A lone phenylalanine, set on a strand beside a glutamate, marked the site addressed by this nanobody. The target was a putative DNA-binding transcriptional regulator from Kluyvera, possibly a single domain of it. Every structure and binding effect described here was computed rather than measured.

Target sequence: MSNSLKTAAYQVWGKKPIQHHHIIMDAILPFVKVIDCHKNKKLNLVYSGQDVCYFLFEGYGAFCRNSDGLMLSNIRAPHIAGLNNVILPYGEEYYIRPEKECVVMMASTDKVKDVIADNNLWQSLAIILAYQSYEFSGMINRLTGRSSYELICNQILALMDEPEDIRLSITPAQYIMNKTLLSRSYVMKILARLKSSQKNHH

Starting nanobody: EVQLVESGGGLVQAGGSLRLSCAASGSTFSGVLLRWYRQAPGKQRELVASIDQDGTTKYVDSVKGRFTISRDNAENTLYLQMNSLKPEDTAVYYCWDVWISLRNPDYWGQGTQVTVSS

The predicted pose of the binder on its target:
């Protein structure tokens, strides 16, 4: 008990646990409601007074903090937002902002908990939560500016090396976001900081 | 192994109609979210229509009012009724089920060719 568990945990540190996402998403699928992403640009983890999970089946988006709208991470399918609340409800502090072409579905955290219990999917839940904890650790490092600062600077240098038609057709912010999966607001914050540093070197 | 089999395509003159069908073998449709996509030569596959578990339908603007997506759960079949066809509707049409896509995101059926002549 068991090489399978050790192998799964080892793989999480290097790769997104796609199979475990699919296991939970497959089990919840009979109980979900489809969300119209064209009409619903901000999906709070509290819906009609209930804690909910959102399941991103296709597409990408952002995971954001309610207090200031800061993008804490990029999310890409398969993704499950709100899984922490299945075990230990925190209250409403976060939302997701899916792109318009996404396939997003919703179920209450109570239903998700029942499905996990009924199908004994606690291992899959644990692996996904461990991965999400790893991703948050990486995001914290990027938000302090050290690794993200260097990443943004490297992408600015890469843009300078692009052919002229590309350089003239895209903003630095959009180029960085395409290459790094960083939020627009975070990229703009760092670009403003970099511009201030350049002025100080006059 | 699940297979999606699209049929009902063909050659039709502008203004004509076709009804596409899609059957799933080896499994049933999920009933949660079903879609039709199309791919014209040299272009990316694009969403055409969708239908969800409540029967709510969505369409790309270029086909609204002309195309109707529907399903028959008893026959495990998805349909696309295509009226007032235009040359720009020429493409290979594919069906899609969220359940099948979850398990095999790269899987697509053979599709069914629709060719609209002017």

Residues are numbered sequentially along each chain, not by an antibody scheme. In the starting model, the binder's CDR1 and CDR3 loops covered a hydrophobic patch formed by target Met25, Leu29, Phe57, Val103 and Met105, while CDR2 met a target loop running from Val32 to Asp36. Binder Arg35, Lys58 and Arg103 formed salt bridges with target Glu58, Asp36 and Asp26, respectively. A script chose the mutations, and each candidate was built from and compared with the baseline, the best design up to that point.

## Candidate 1: Asp52

Binder aspartate 52, a CDR2 residue resting against target Val34, was mutated to tyrosine. Predicted binding was reduced, and the starting design remained the baseline. The variant could not be placed reliably on the target, so its contacts were unknown. The ring may have been too bulky for the space beside Val34.

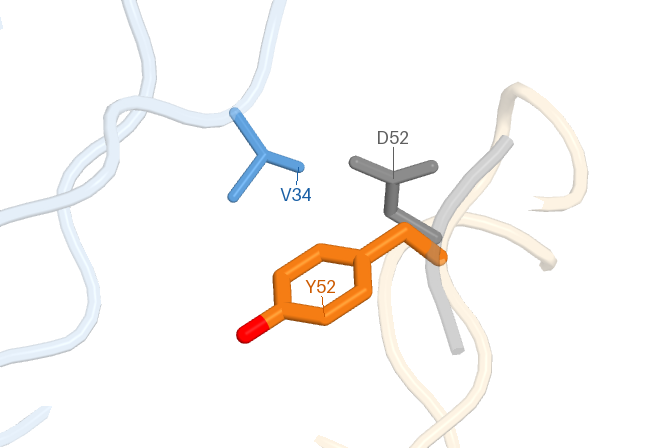
Aspartate 52 to tyrosine near target Val34, with the old side chain in gray, the new one in orange and the target in blue. These views use one predicted model apiece and draw its polar contacts as dashes; the text follows the consensus of the predictions, so the two can differ.

## Candidate 2: Lys58

In CDR2, lysine 58 was mutated to arginine. The lysine had paired with target Asp36 while lying close to the like charge of target Lys39. Predicted binding was essentially unchanged, and lysine was kept. Arginine preserved the salt bridge and also leaned on target His38, suggesting that either positive side chain could serve here.

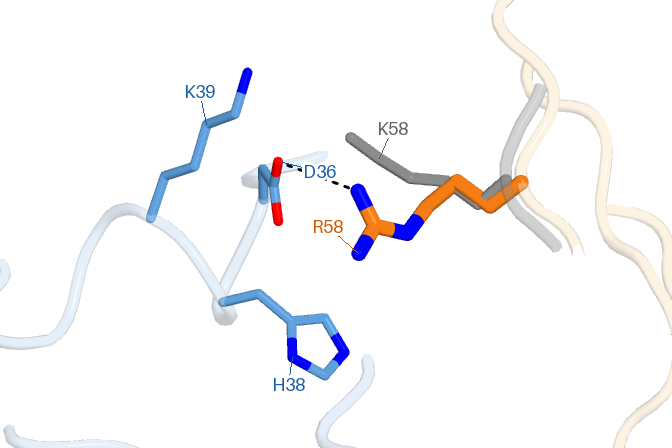
Lysine 58 to arginine, with target Asp36, His38 and Lys39.

## Candidate 3: Gln53

Glutamine 53 of CDR2, which hydrogen-bonded to the backbone of target Val32, was mutated to alanine. The mutation was computed to be unfavorable and was dropped. No dependable model of the complex emerged, but a methyl group cannot hydrogen-bond, so losing the link to the target's loop was a plausible cause.

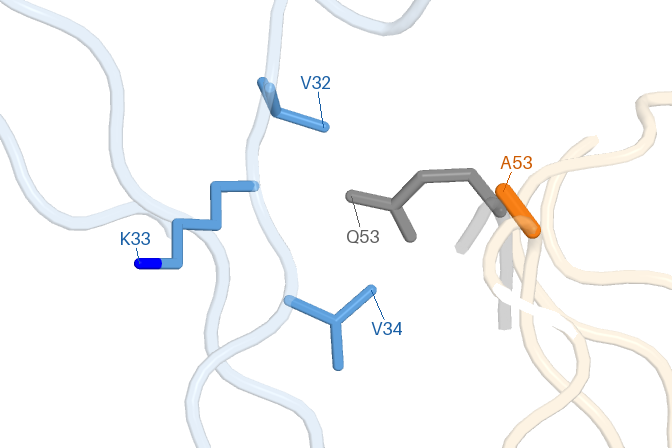
Glutamine 53 to alanine, with target Val32, Lys33 and Val34.

## Candidate 4: Asp52 and Arg103

This candidate combined aspartate 52 to serine with arginine 103 to alanine. The aspartate had touched target Val34, and the arginine, in CDR3, had paired with Asp26 on a target helix. The pair was far inferior by the score and was discarded. Its binding geometry was uncertain. Alanine could not have kept the salt bridge, although the serine may also have contributed to the loss.

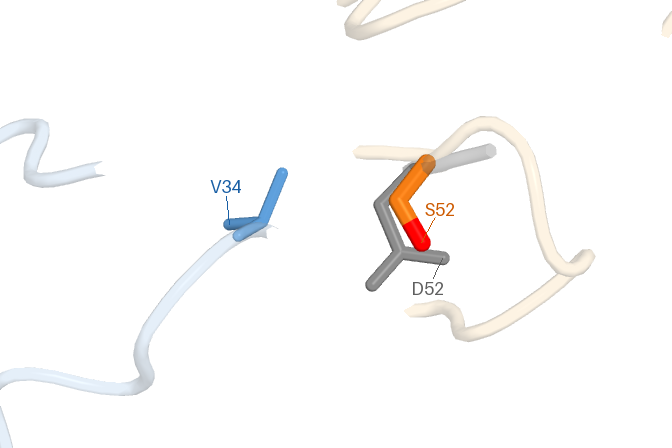
Aspartate 52 to serine beside target Val34.

## Candidate 5: Leu33 and Leu102

Leucine 33 to lysine in CDR1 was paired with leucine 102 to glutamate in CDR3. Leu33 had lain against target Val103 and Met105. Leu102 had contacted target His22, Met25 and Phe57, with a hydrogen bond from its own backbone to His22.

Predicted binding was greatly reduced, and both leucines stayed. The model found no convincing arrangement. Both mutations put a charge against largely nonpolar surface, where shedding water is costly, and either or both could have been responsible.

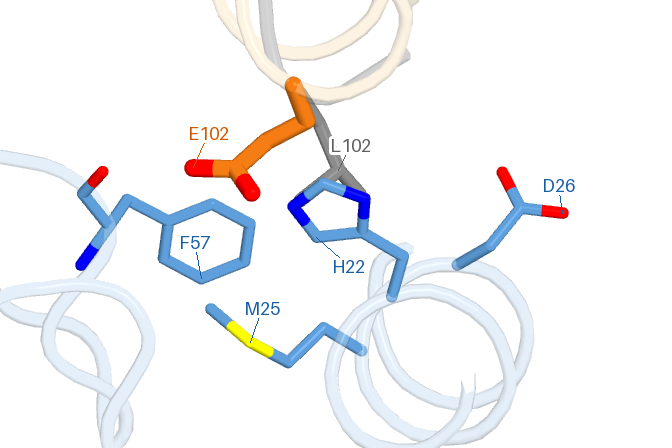
Leucine 102 to glutamate, laid onto the earlier design's pose, with target His22, Met25, Asp26 and Phe57.

## Candidate 6: Leu102 and Arg103

Two CDR3 neighbors changed together, leucine 102 to isoleucine and arginine 103 to glycine. The leucine had fitted against target His22, Met25 and Phe57, and the arginine had bridged to target Asp26. The combination was computed to be strongly unfavorable and was not kept. No trustworthy contacts could be read. Glycine removed the charge and may have loosened the loop, while isoleucine altered the packing shape, but these effects could not be separated.

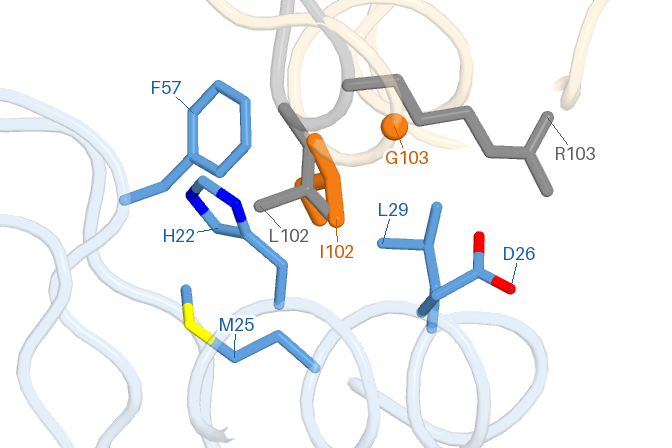
Leucine 102 to isoleucine and arginine 103 to glycine, with target His22, Met25, Asp26, Leu29 and Phe57.

## Candidate 7: Val32

The binder's valine 32, in CDR1, sat against target Leu29 and Met105 and was mutated to tyrosine. This candidate was inferior by the score, so valine remained. The complex was not modelled with confidence. A large ring with a polar tip probably fitted poorly where a small aliphatic group had been.

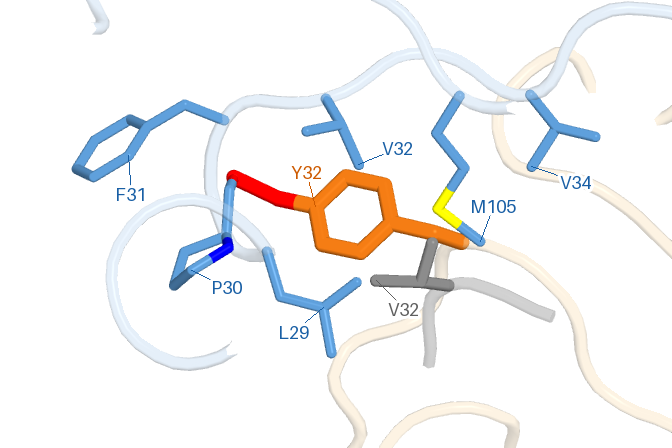
Binder valine 32 to tyrosine, with target residues including Leu29, Val32, Val34 and Met105.

## Candidate 8: Ser30

Serine 30 of CDR1, which only grazed target Leu29, was mutated to isoleucine. Predicted binding was about the same, and the baseline stood. The isoleucine made no lasting contact with the target, so the added hydrophobic surface apparently lay too far out to be useful.

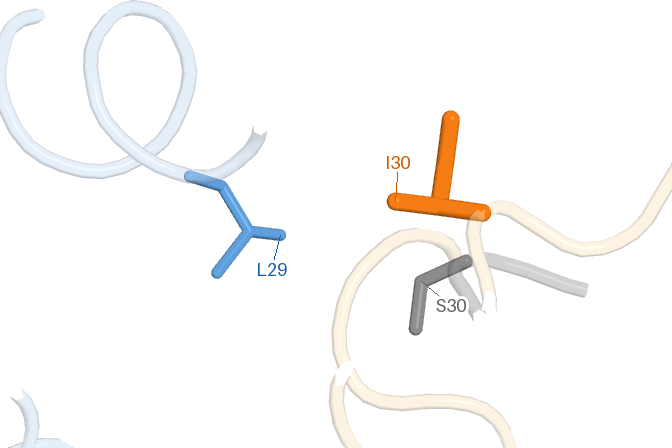
Serine 30 to isoleucine near target Leu29.

## Candidate 9: Trp96

At the base of CDR3, tryptophan 96 was mutated to arginine. The tryptophan had made only glancing contact with target Glu58 and Val103. Predicted binding was greatly improved, and this candidate became the baseline.

Arg96 itself held no steady contact with the target, although binder Ser101 gained a hydrogen bond to Glu58. The contacts did not fully explain so large a gain. A positive charge near the glutamate may have helped, or removing the bulky indole may have let CDR3 settle differently.

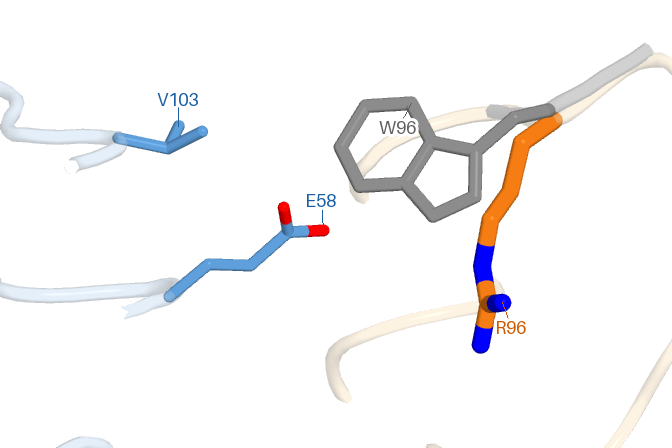
Tryptophan 96 to arginine, with target Glu58 and Val103.

## Candidate 10: Val32 and Ser101

On the Arg96 baseline, binder valine 32 to leucine was combined with serine 101 to glutamate. The valine had touched target Leu29 and Met105, and the serine, in CDR3, had hydrogen-bonded to target Glu58. The result was far inferior by the score, and neither mutation was retained.

Leu32 kept its contact with Leu29 but traded Met105 for the target's Val32. Glu101 lay against target Phe57, close to the like charge of Glu58, and binder Leu102 lost its backbone hydrogen bond to target His22. Charge repulsion and shifted packing could both have contributed.

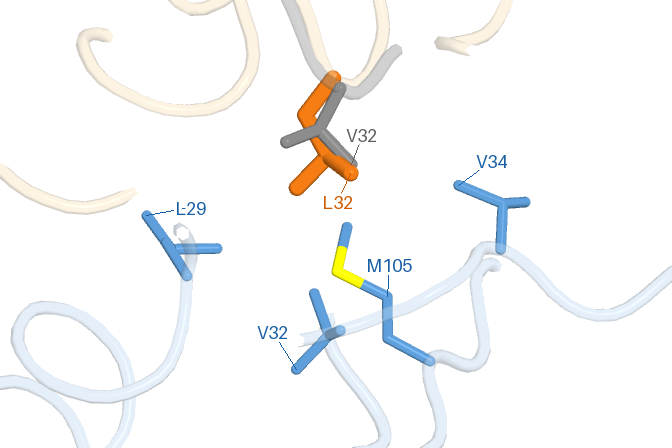
Binder valine 32 to leucine, with target Leu29, Val32, Val34 and Met105.

## Candidate 11: Val32 and Ser101

The same binder positions were changed again, valine 32 to isoleucine and serine 101 to arginine, altering the partners of target Leu29 and Met105 and of target Glu58. Predicted binding was sharply reduced, leaving the baseline in place. Without a reliable structure, the cause stayed open. Arginine offered a charge complementary to Glu58, so added bulk at one or both positions was a reasonable suspect.

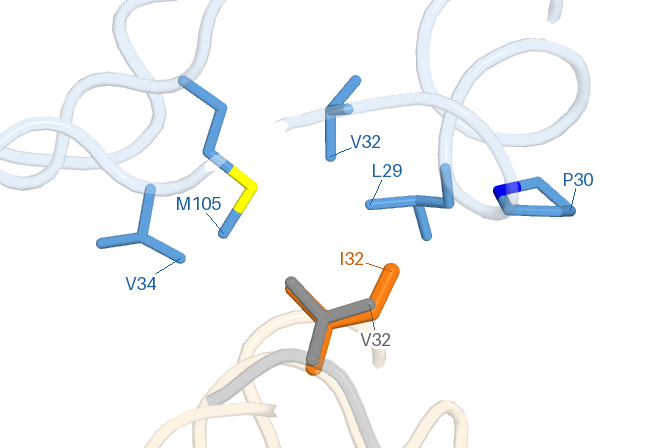
Binder valine 32 to isoleucine, with target Leu29, Pro30, Val32, Val34 and Met105.

## Candidate 12: Gln53

Binder glutamine 53, the hydrogen-bond partner of the target's Val32 backbone, was mutated to tryptophan. This was computed to be highly unfavorable, and glutamine was kept. The variant had no well-defined placement. Since both a small and a large replacement had scored worse, the position seemed to need glutamine's flexible reach and polar amide.

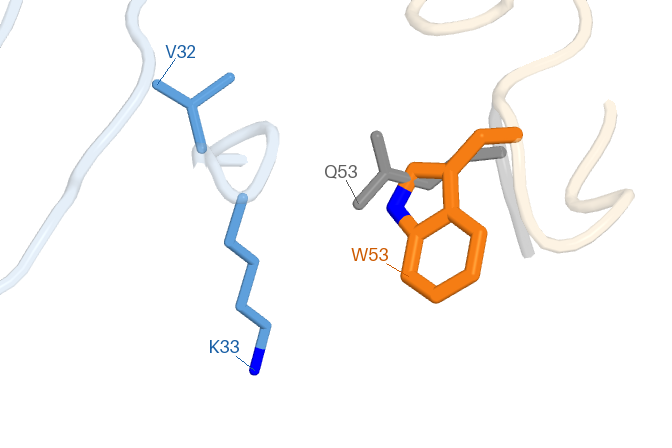
Glutamine 53 to tryptophan, laid onto the earlier design's pose, with target Val32 and Lys33.

## Candidate 13: Arg103

Arginine 103 of CDR3, salt-bridged to target Asp26, was mutated to phenylalanine. By the score the candidate was far inferior, and it was set aside. Its contacts could not be established, but a neutral ring cannot form an ion pair. This single mutation suggested that losing the arginine could account for much of the decline in candidates 4 and 6.

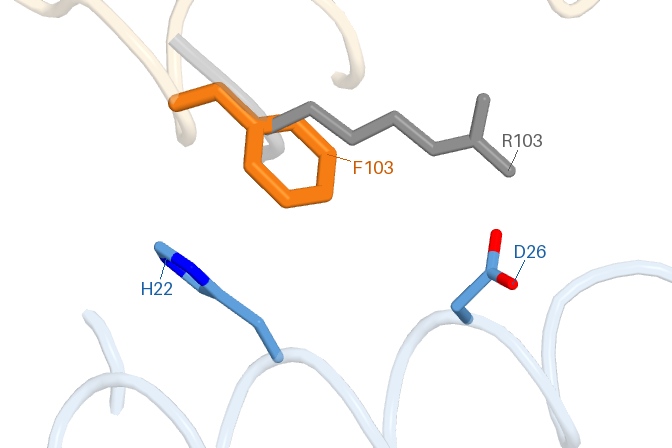
Arginine 103 to phenylalanine, with target His22 and Asp26.

## Candidate 14: Ser101

Binder serine 101, hydrogen-bonded to target Glu58, was mutated to asparagine. The mutation was computed to be roughly neutral, and the baseline did not change.

Asn101 only brushed Glu58, which now formed a salt bridge with binder Arg96. Target Asp26 gained a hydrogen bond from binder Trp99 but lost a packing contact that binder Leu102 had made in the baseline. The gains and losses appeared to cancel.

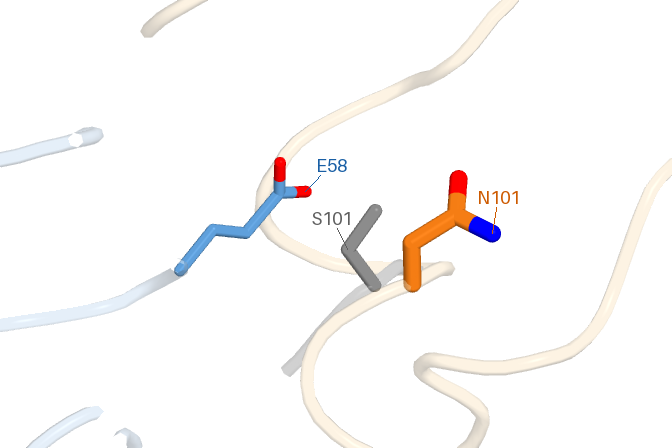
Serine 101 to asparagine beside target Glu58.

## Candidate 15: Ser101 and Leu102

Serine 101 to asparagine was combined with leucine 102 to tyrosine. The serine had bonded to target Glu58. The leucine had touched target His22, Met25, Asp26 and Phe57, its backbone hydrogen-bonding to His22. This candidate was superior by the score, and both mutations joined Arg96 in the baseline.

Tyr102 still lay against His22, Met25 and Phe57, and it hydrogen-bonded to Asp26, though the backbone bond to His22 was gone. Asn101 scarcely reached Glu58, binder Arg96 paired with that glutamate, and binder Arg103 gained contact with His22. Because asparagine alone had been neutral, the tyrosine probably supplied the gain, perhaps with help from its new neighbor. Its ring and hydroxyl seemed to suit a nonpolar surface bordered by an acid.

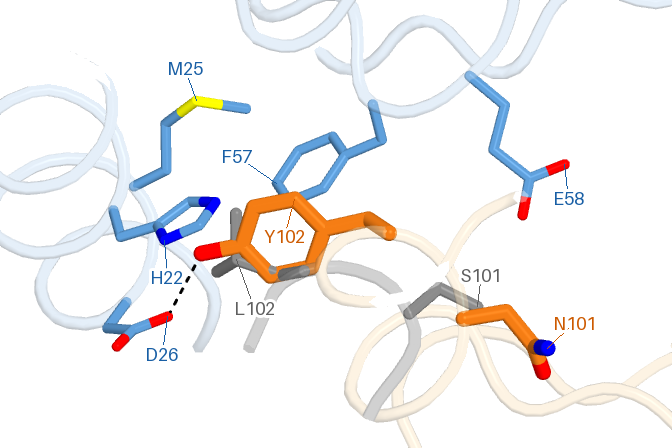
Leucine 102 to tyrosine and serine 101 to asparagine, with target His22, Met25, Asp26, Phe57 and Glu58.

## Candidate 16: Arg103

Binder arginine 103, now touching target His22 as well as pairing with Asp26, was mutated to lysine. Predicted binding was effectively unchanged, and arginine stayed. Lysine reproduced both interactions, implying that a positive charge on a long side chain mattered more than the guanidinium group itself.

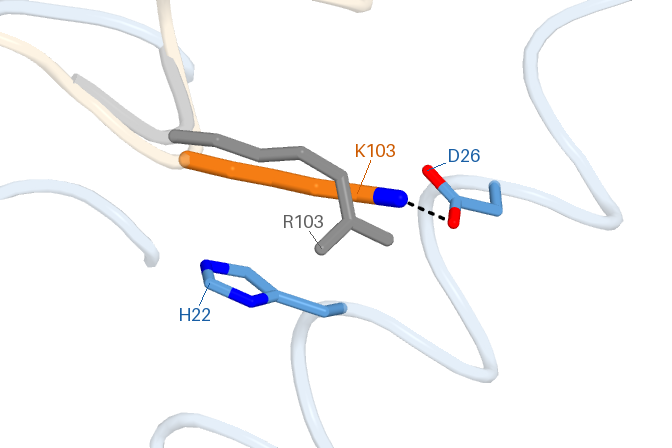
Arginine 103 to lysine, with target His22 and Asp26.

## Candidate 17: Gln53 and Arg103

Glutamine 53 to tryptophan was paired with arginine 103 to serine. The glutamine had bonded to the backbone of target Val32, and the arginine had engaged target His22 and Asp26. Predicted binding was greatly reduced, and the baseline was retained. No credible complex was obtained. The result was consistent with losing polar anchors in both CDR2 and CDR3, though the share of each was unknown.

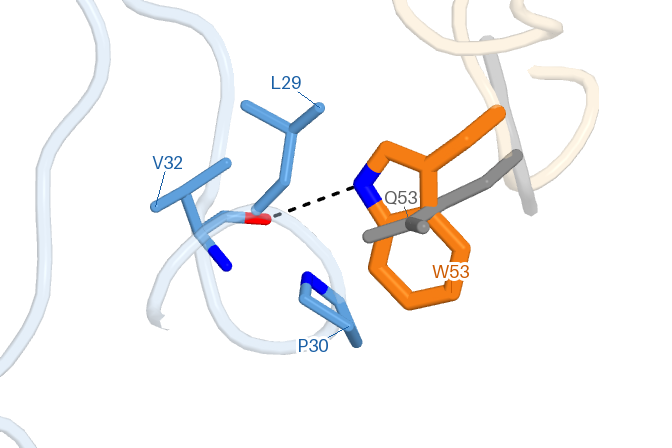
Glutamine 53 to tryptophan, with target Leu29, Pro30 and Val32.

## The resulting design

The best design overall was candidate 15, carrying tryptophan 96 to arginine, serine 101 to asparagine and leucine 102 to tyrosine. It was far superior to the start by the score, and its interface was predicted with moderate confidence.

Final nanobody: EVQLVESGGGLVQAGGSLRLSCAASGSTFSGVLLRWYRQAPGKQRELVASIDQDGTTKYVDSVKGRFTISRDNAENTLYLQMNSLKPEDTAVYYCRDVWINYRNPDYWGQGTQVTVSS

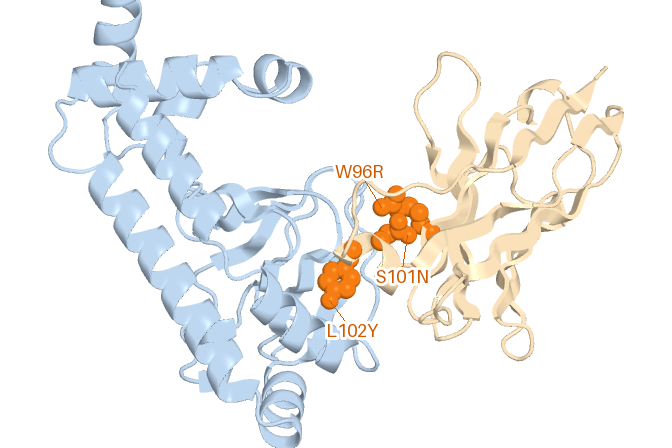
The whole final complex, with the target in pale blue, the binder in pale orange and the side chains that differ from the start as orange spheres.

## What the predictions favored

The predictions favored a closely fitted hydrophobic center. Binder Val32, Leu33, Val98 and Trp99 together covered target Leu29, Phe57 and Met105, although positions 98 and 99 were never varied. At binder position 102, the preferred residue was tyrosine, tested alongside Asn101, with its ring against target His22, Met25 and Phe57 and a hydrogen bond to Asp26.

Around that center, the models favored positive side chains facing the target's acids: arginine or lysine at 103 for Asp26, either at 58 for Asp36, and arginine at 96, together with the unvaried Arg35, for Glu58. Glutamine was preferred at 53 for reaching the target's backbone, and a small, neutral, polar residue sufficed at 101.

The predictions argued against bulky aromatics at binder positions 32, 52 and 53, against trimming Gln53 to alanine, and against removing the positive charge at 103. Charges at 33, 101 or 102 and larger aliphatic residues at 32 also looked best avoided, though that evidence came only from paired mutations.